The target is the ribosomal silencing factor RsfS from Cystobacterineae.

Target sequence: MGPAENPAAKALAHRIGNLLVDKKAQDVVILDVRGMTSYADYFVIASAETDRQVSAMAENVQVQLKTGDEPMRPIGTEGFETGQWVLLDYGEVVAHLFLTDLRAHYDLEGLWADASREKLA

Starting minibinder: MSKRELVREILKLLRKLISDGEFPKNFPSSVDPHLLKDLLAAAYRGDFEAIQEILERNREYLEERIGPENSETYREVISRLQELVEEAVR

Folding the sequences together gives this model.
Amino acid sequence: MGPAENPAAKALAHRIGNLLVDKKAQDVVILDVRGMTSYADYFVIASAETDRQVSAMAENVQVQLKTGDEPMRPIGTEGFETGQWVLLDYGEVVAHLFLTDLRAHYDLEGLWADASREKLA
Amino acid sequence: MSKRELVREILKLLRKLISDGEFPKNFPSSVDPHLLKDLLAAAYRGDFEAIQEILERNREYLEERIGPENSETYREVISRLQELVEEAVR
Repeated sequence: MGPAENPAAKALAHRIGNLLVDKKAQDVVILDVRGMTSYADYFVIASAETDRQVSAMAENVQVQLKTGDEPMRPIGTEGFETGQWVLLDYGEVVAHLFLTDLRAHYDLEGLWADASREKLA
Repeated sequence: MSKRELVREILKLLRKLISDGEFPKNFPSSVDPHLLKDLLAAAYRGDFEAIQEILERNREYLEERIGPENSETYREVISRLQELVEEAVR
């Protein structure tokens, strides 16, 4: 018996992921973490070579989601001041945006190695 | 404080262990990736007792591992994290 479907959260994860691809984010992946944590249904993980790019792509996600027909605001954001690890918490979808070297060093997505993953770029 | 809000505060503190400064200048003094990953995993599953155990098990390491440019902030983050977790398991 698998975890409950959440097509709205999956659609949001893809929308965030596509916005990141549009901003030339590196290695954009969507992790299906339903049943592995109670905190979220999907993680969107991406990276960029500079702190300015990390912050810029995170800001673009927020701007684009806020200006649509169904405006969305994050429940919480962290890390904009440094651009090394930015977290955008949209409830059932959480985006983790890293400096590329920090992502490689910590390999945080390895915590969910058993999760279904979809690579967008 | 709700469980979700507590997890978010813990994530905020854990993120500061590696990003409170200009990366990569502070990269060599950052916390062991395995320790950070264990703390993150426990936080995401809401296992605050596990976080408390991990912090106690690694106390000596955490107190001695930080570099000069991170030492004061590191202590404040660890102290605050211990307070939050102790309150959560009470």

The structures here are computed, so every effect on binding is a prediction rather than a measurement.

Q: What happens when binder loop residue Ser19 is mutated to Thr?

A: Predicted binding is essentially unchanged, so the starting sequence remains the working design. Serine grazes target Thr82 and Gln84. Threonine rests more fully against Gln84, but binder Phe23 loses that contact.

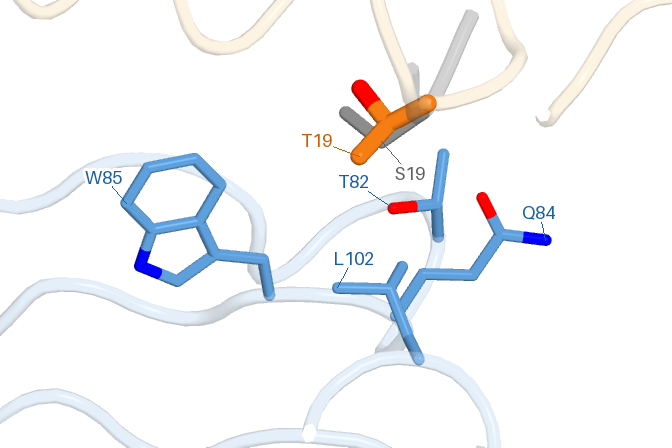
Ser19 to Thr, with the old side chain gray, the new one orange, and target Thr82 and Gln84 blue. Throughout, dashed lines are the polar contacts of just the one model drawn; the text follows the consensus of the predictions, so the two can differ.

Q: What about Phe27 to Met in the binder's second helix?

A: The variant scores about level with the working design and is set aside. Both side chains lie against target His105, suggesting that this contact needs no aromatic ring.

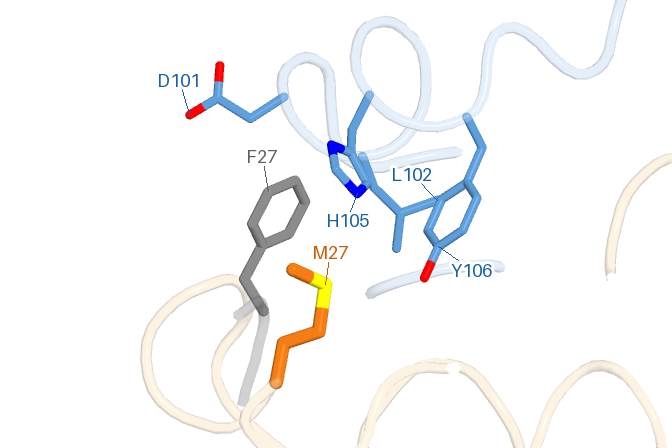
Phe27 to Met beside target His105.

Q: How does Phe23 to Asn, in a binder loop, fare?

A: Predicted binding is about the same, and Phe23 stays. Its ring touches target Gln84, Leu99, Asp101 and Leu102, while asparagine finds no lasting partner. The contacts do not explain why this loss is tolerated.

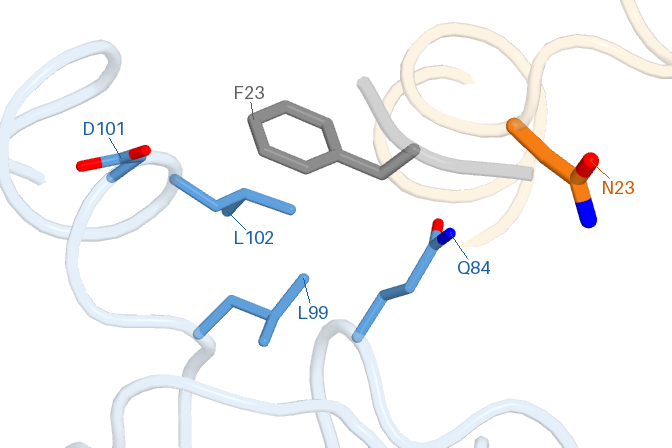
Phe23 to Asn with target Gln84, Leu99, Asp101 and Leu102.

Q: What does Ile18 to Val do, just past the binder's first helix?

A: Predicted binding is greatly improved, and this becomes the working design. Both residues nestle against target Trp85, Leu102 and Tyr106, and binder Val31 now leans on Tyr106 too. Valine is one carbon smaller, which may let this hydrophobic cluster settle together.

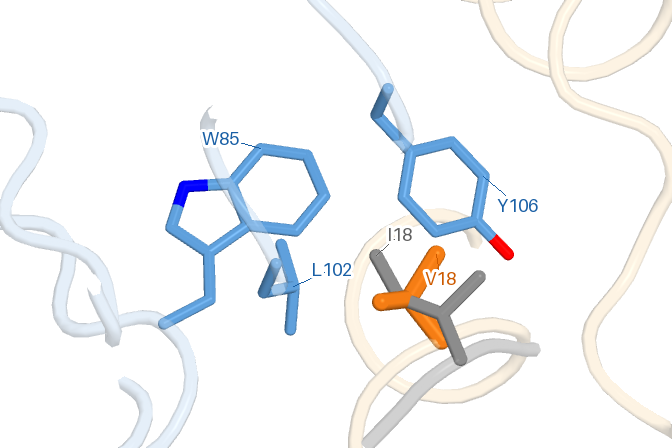
Ile18 to Val against target Trp85, Leu102 and Tyr106.

Q: And Val31 to Pro, in the loop before the binder's third helix?

A: It scores far below the working design and is dropped. Valine touches target Tyr106 and hydrogen-bonds to it through its own backbone. Proline keeps neither interaction, plausibly because it lacks an amide hydrogen and constrains the loop.

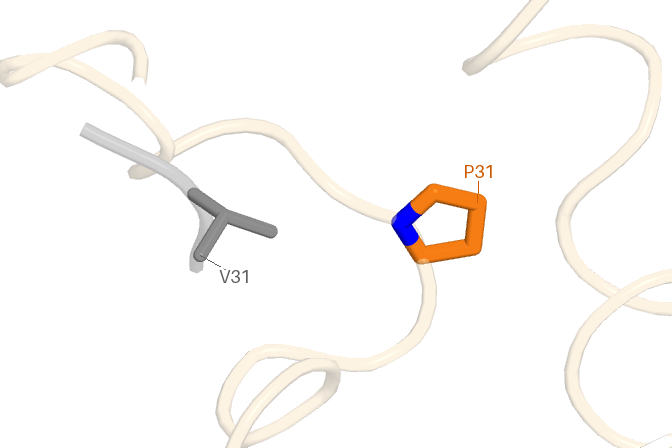
Val31 to Pro, with the old binder overlaid on the new pose.

Q: What comes of Lys37 to Arg in the binder's third helix?

A: Predicted binding is effectively unchanged, so lysine remains. Arginine gives up the salt bridge and hydrogen bond to target Asp107, but bonds to the backbone of target Tyr106 and still meets Leu108 and Leu111. The exchanges may cancel out.

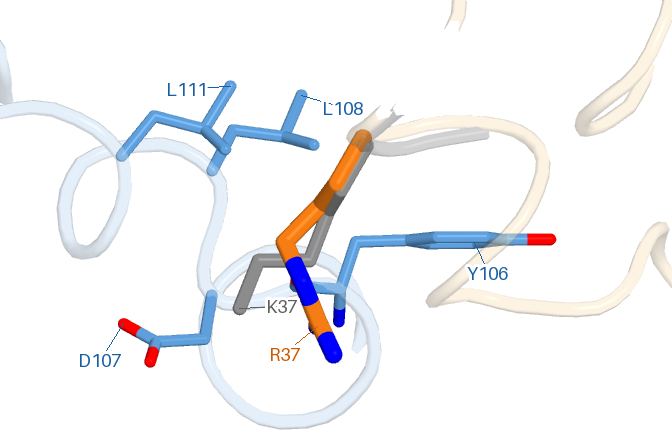
Lys37 to Arg near target Tyr106, Asp107, Leu108 and Leu111.

Q: How does Arg4 to Pro, early in the binder's first helix, compare?

A: It is predicted to impair binding and is not kept. Arginine hydrogen-bonds to the target backbone at Tyr39 and Gly91 and pairs with the negative charge of Asp89. Proline, with neither charge nor hydrogen-bond donor, only brushes Tyr39.

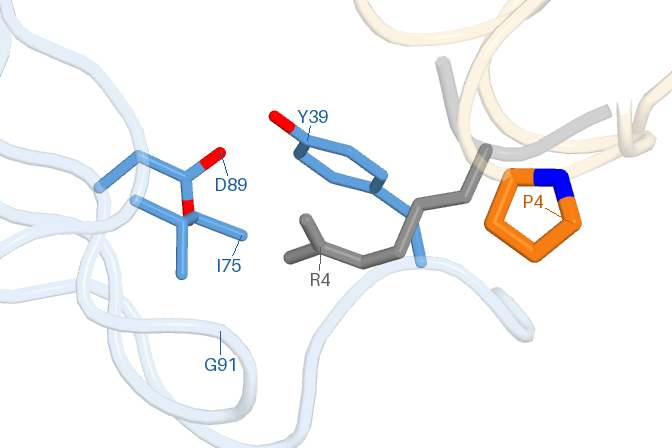
Arg4 to Pro near target Tyr39, Asp89 and Gly91.

Q: What if binder Val18 is changed to Phe?

A: Predicted binding is sharply reduced, and valine stays. Phenylalanine makes a backbone hydrogen bond to target Tyr106 but loses the snug fit against Trp85, Leu102 and Tyr106. Since valine also outscores isoleucine, space here appears limited.

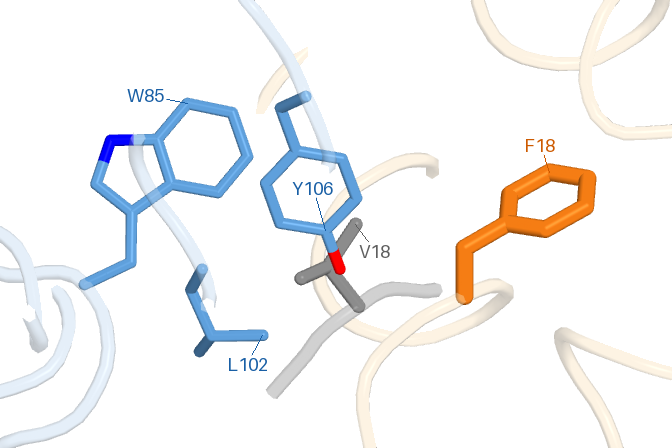
Val18 to Phe with target Trp85, Leu102 and Tyr106.

Q: What follows from Leu14 to Gly in the binder's first helix?

A: The variant scores far below the working design and is discarded. Leucine only skims target Trp85, and glycine has no stable contact. Binder Leu11 and Phe27 also lose their hold on target Tyr39 and His105, respectively, so leucine probably supports the fold that positions them.

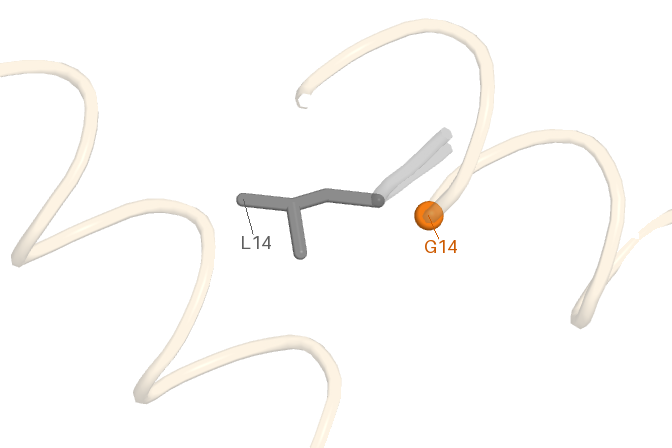
Leu14 to Gly in the binder.

Q: How does the binder respond to Val31 to Thr?

A: This mutation is predicted to impair binding severely, so valine is retained. Threonine has a similar shape, yet loses both the hydrogen bond and the close contact with target Tyr106. As it has the amide hydrogen that proline lacks, valine's nonpolar side chain likely helps place the backbone.

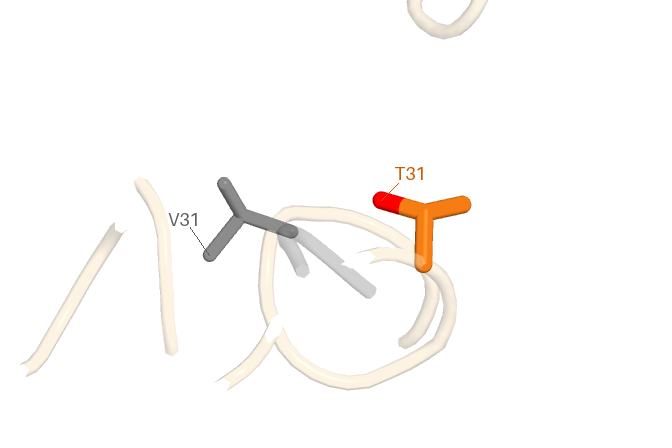
Val31 to Thr, with the old binder overlaid on the new pose.

Q: What is the effect of binder Arg4 to Phe?

A: Predicted binding is greatly reduced, and arginine stays. The ring still lies against target Tyr39, but cannot reproduce the hydrogen bonds to the target backbone or the salt bridge with Asp89. Bulk alone seems insufficient.

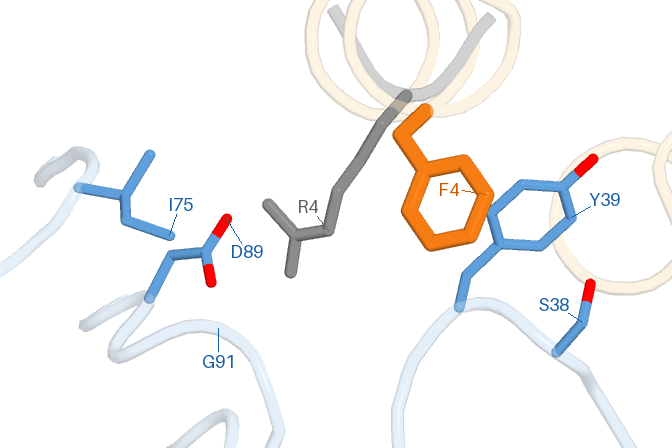
Arg4 to Phe near target Tyr39, Asp89 and Gly91.

Q: What about Arg15 to His in the binder's first helix?

A: It scores below the working design and is left behind. Histidine keeps touching target Glu78 and Trp85, adds Leu87 and bonds to the Trp85 backbone, but loses Gly79 and the salt bridge to Glu81. Arginine's reach or charge may outweigh those gains.

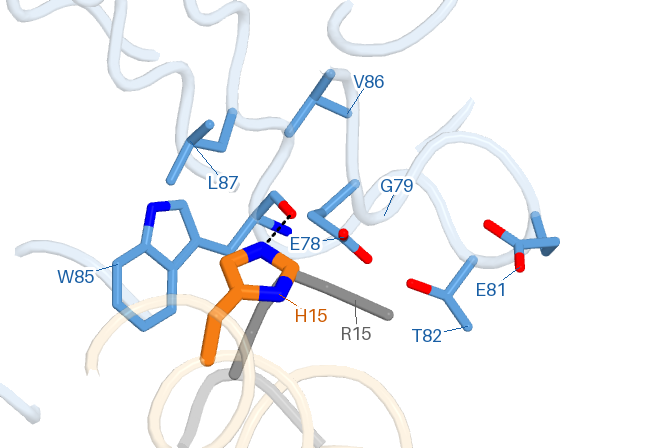
Arg15 to His among target Glu78, Gly79, Glu81, Trp85 and Leu87.

Q: How does Lys12 to Phe, on the same binder helix, fare?

A: It is predicted to improve binding and joins Val18 in the working design. Lysine touches only target Glu78, whereas the ring spreads across Gly76, Thr77, Glu78 and Leu87. A flat, nonpolar side chain plausibly suits this strand surface, where glycine leaves room.

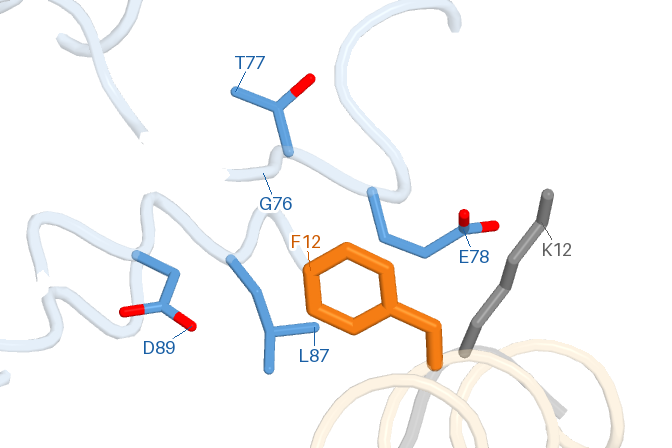
Lys12 to Phe over target Gly76, Thr77, Glu78 and Leu87.

Q: What does binder Arg15 to Ala do?

A: Predicted binding is reduced, so arginine remains. In the working design it runs along target Glu78, Gly79, Trp85 and Leu87 and hydrogen-bonds to the Trp85 backbone. Alanine merely touches Trp85, again suggesting that length matters.

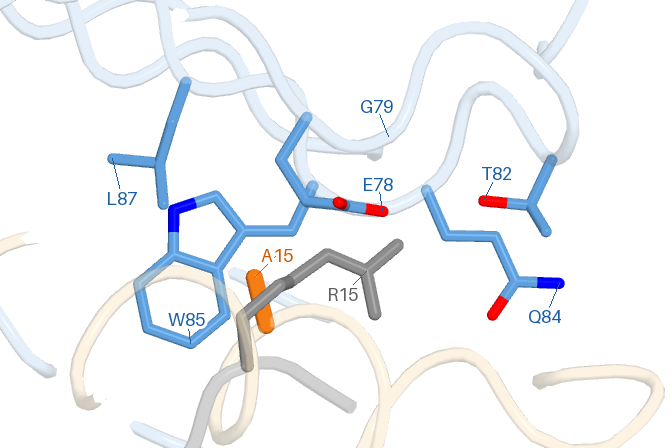
Arg15 to Ala with target Glu78, Gly79, Trp85 and Leu87.

Q: With Phe12 in the binder, what comes of Lys37 to Arg?

A: Predicted binding is again about unchanged, and lysine is kept. Arginine swaps the bonds to target Asp107 for one to the Tyr106 backbone, retaining Leu111 but this time losing Leu108. Either long, basic residue seems acceptable.

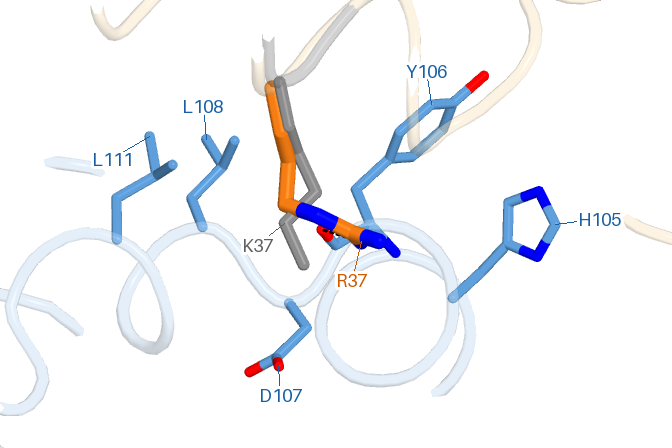
Lys37 to Arg beside target Tyr106, Asp107, Leu108 and Leu111.

Q: And binder Val31 to Pro in this background?

A: It scores far below the working design and is rejected. Both interactions with target Tyr106 disappear again, and the binder shifts on the target, suggesting that this loop helps set its orientation.

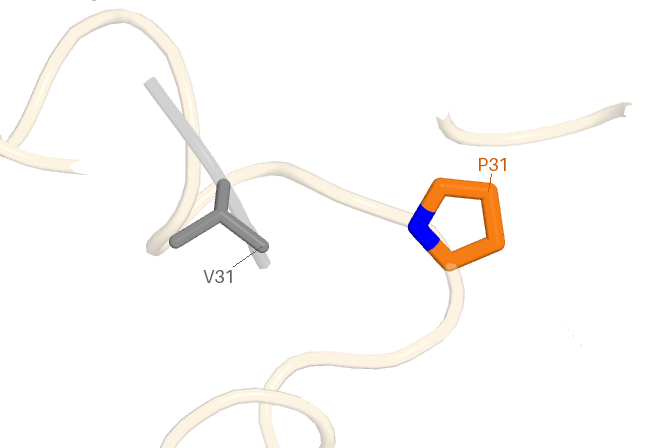
Val31 to Pro, with the old binder superimposed on the new pose.

Q: What happens with Val77 to Ala in the binder's fifth helix?

A: Predicted binding is essentially unchanged, and the mutation is not adopted. Neither residue makes a persistent contact with the target, which fits the outcome.

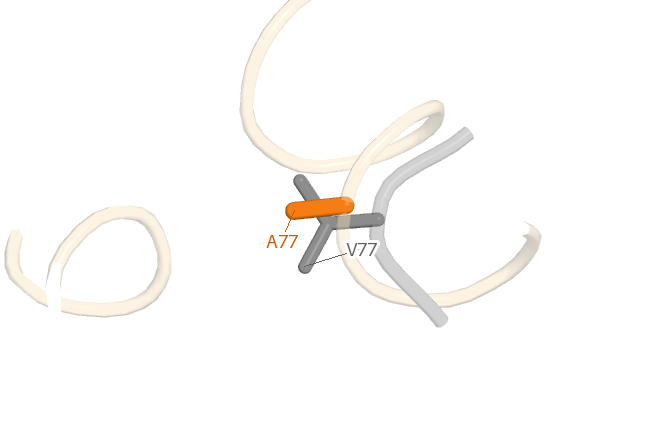
Val77 to Ala in the binder.

Q: How does binder Arg4 to Gln compare?

A: Predicted binding is reduced, so arginine stays. Glutamine preserves the hydrogen bond to the backbone of target Tyr39 but loses the links to its side chain, Gly91 and Asp89. Binder Arg8 forms a salt bridge with Asp89 instead, as with proline or phenylalanine at position 4, apparently without making up the loss.

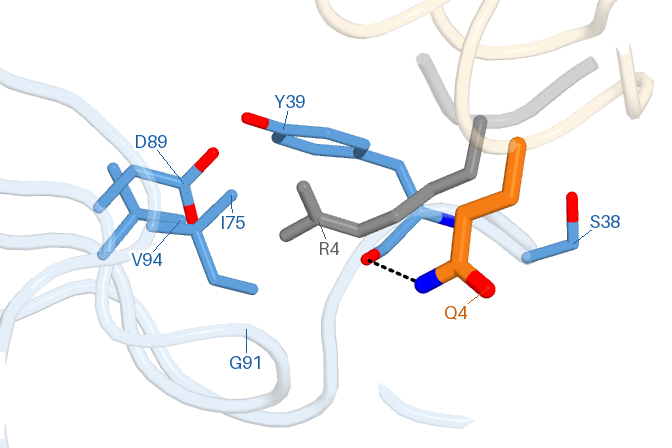
Arg4 to Gln near target Tyr39, Asp89 and Gly91.

The best design overall carries Ile18 to Val and Lys12 to Phe. It scores far above the start, and its interface is predicted with confidence.

Final sequence: MSKRELVREILFLLRKLVSDGEFPKNFPSSVDPHLLKDLLAAAYRGDFEAIQEILERNREYLEERIGPENSETYREVISRLQELVEEAVR

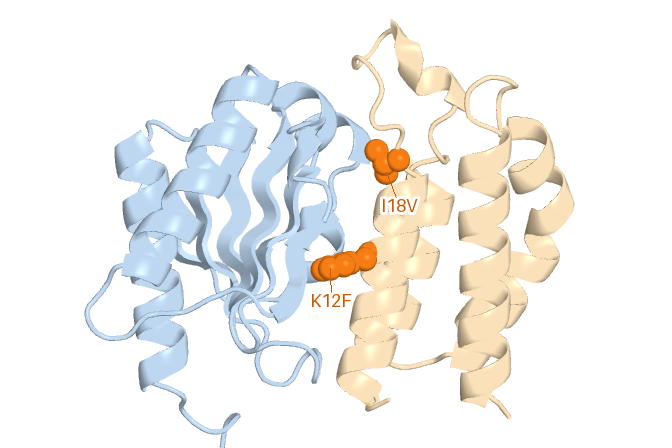
The final complex, with the target pale blue, the binder pale orange, and binder Phe12 and Val18 as orange spheres.

The predictions favor a binder that fits closely around target Trp85 and Tyr106, with compact, nonpolar valines at binder positions 18 and 31. Along the binder's first helix, they favor arginine at 4 to bond with target Tyr39, Asp89 and Gly91, an aromatic ring at 12 to cover the target strands, leucine at 14 as a likely structural support, and a long arginine at 15. Binder Tyr44 also lies against target Tyr39, Phe43 and Trp112, though no variant tests it.

Binder positions 19, 23, 27 and 37 tolerate the substitutions tried. The predictions argue against extra bulk at 18, proline or polar threonine at 31, glycine at 14, and shorter or uncharged replacements for the arginines at 4 and 15.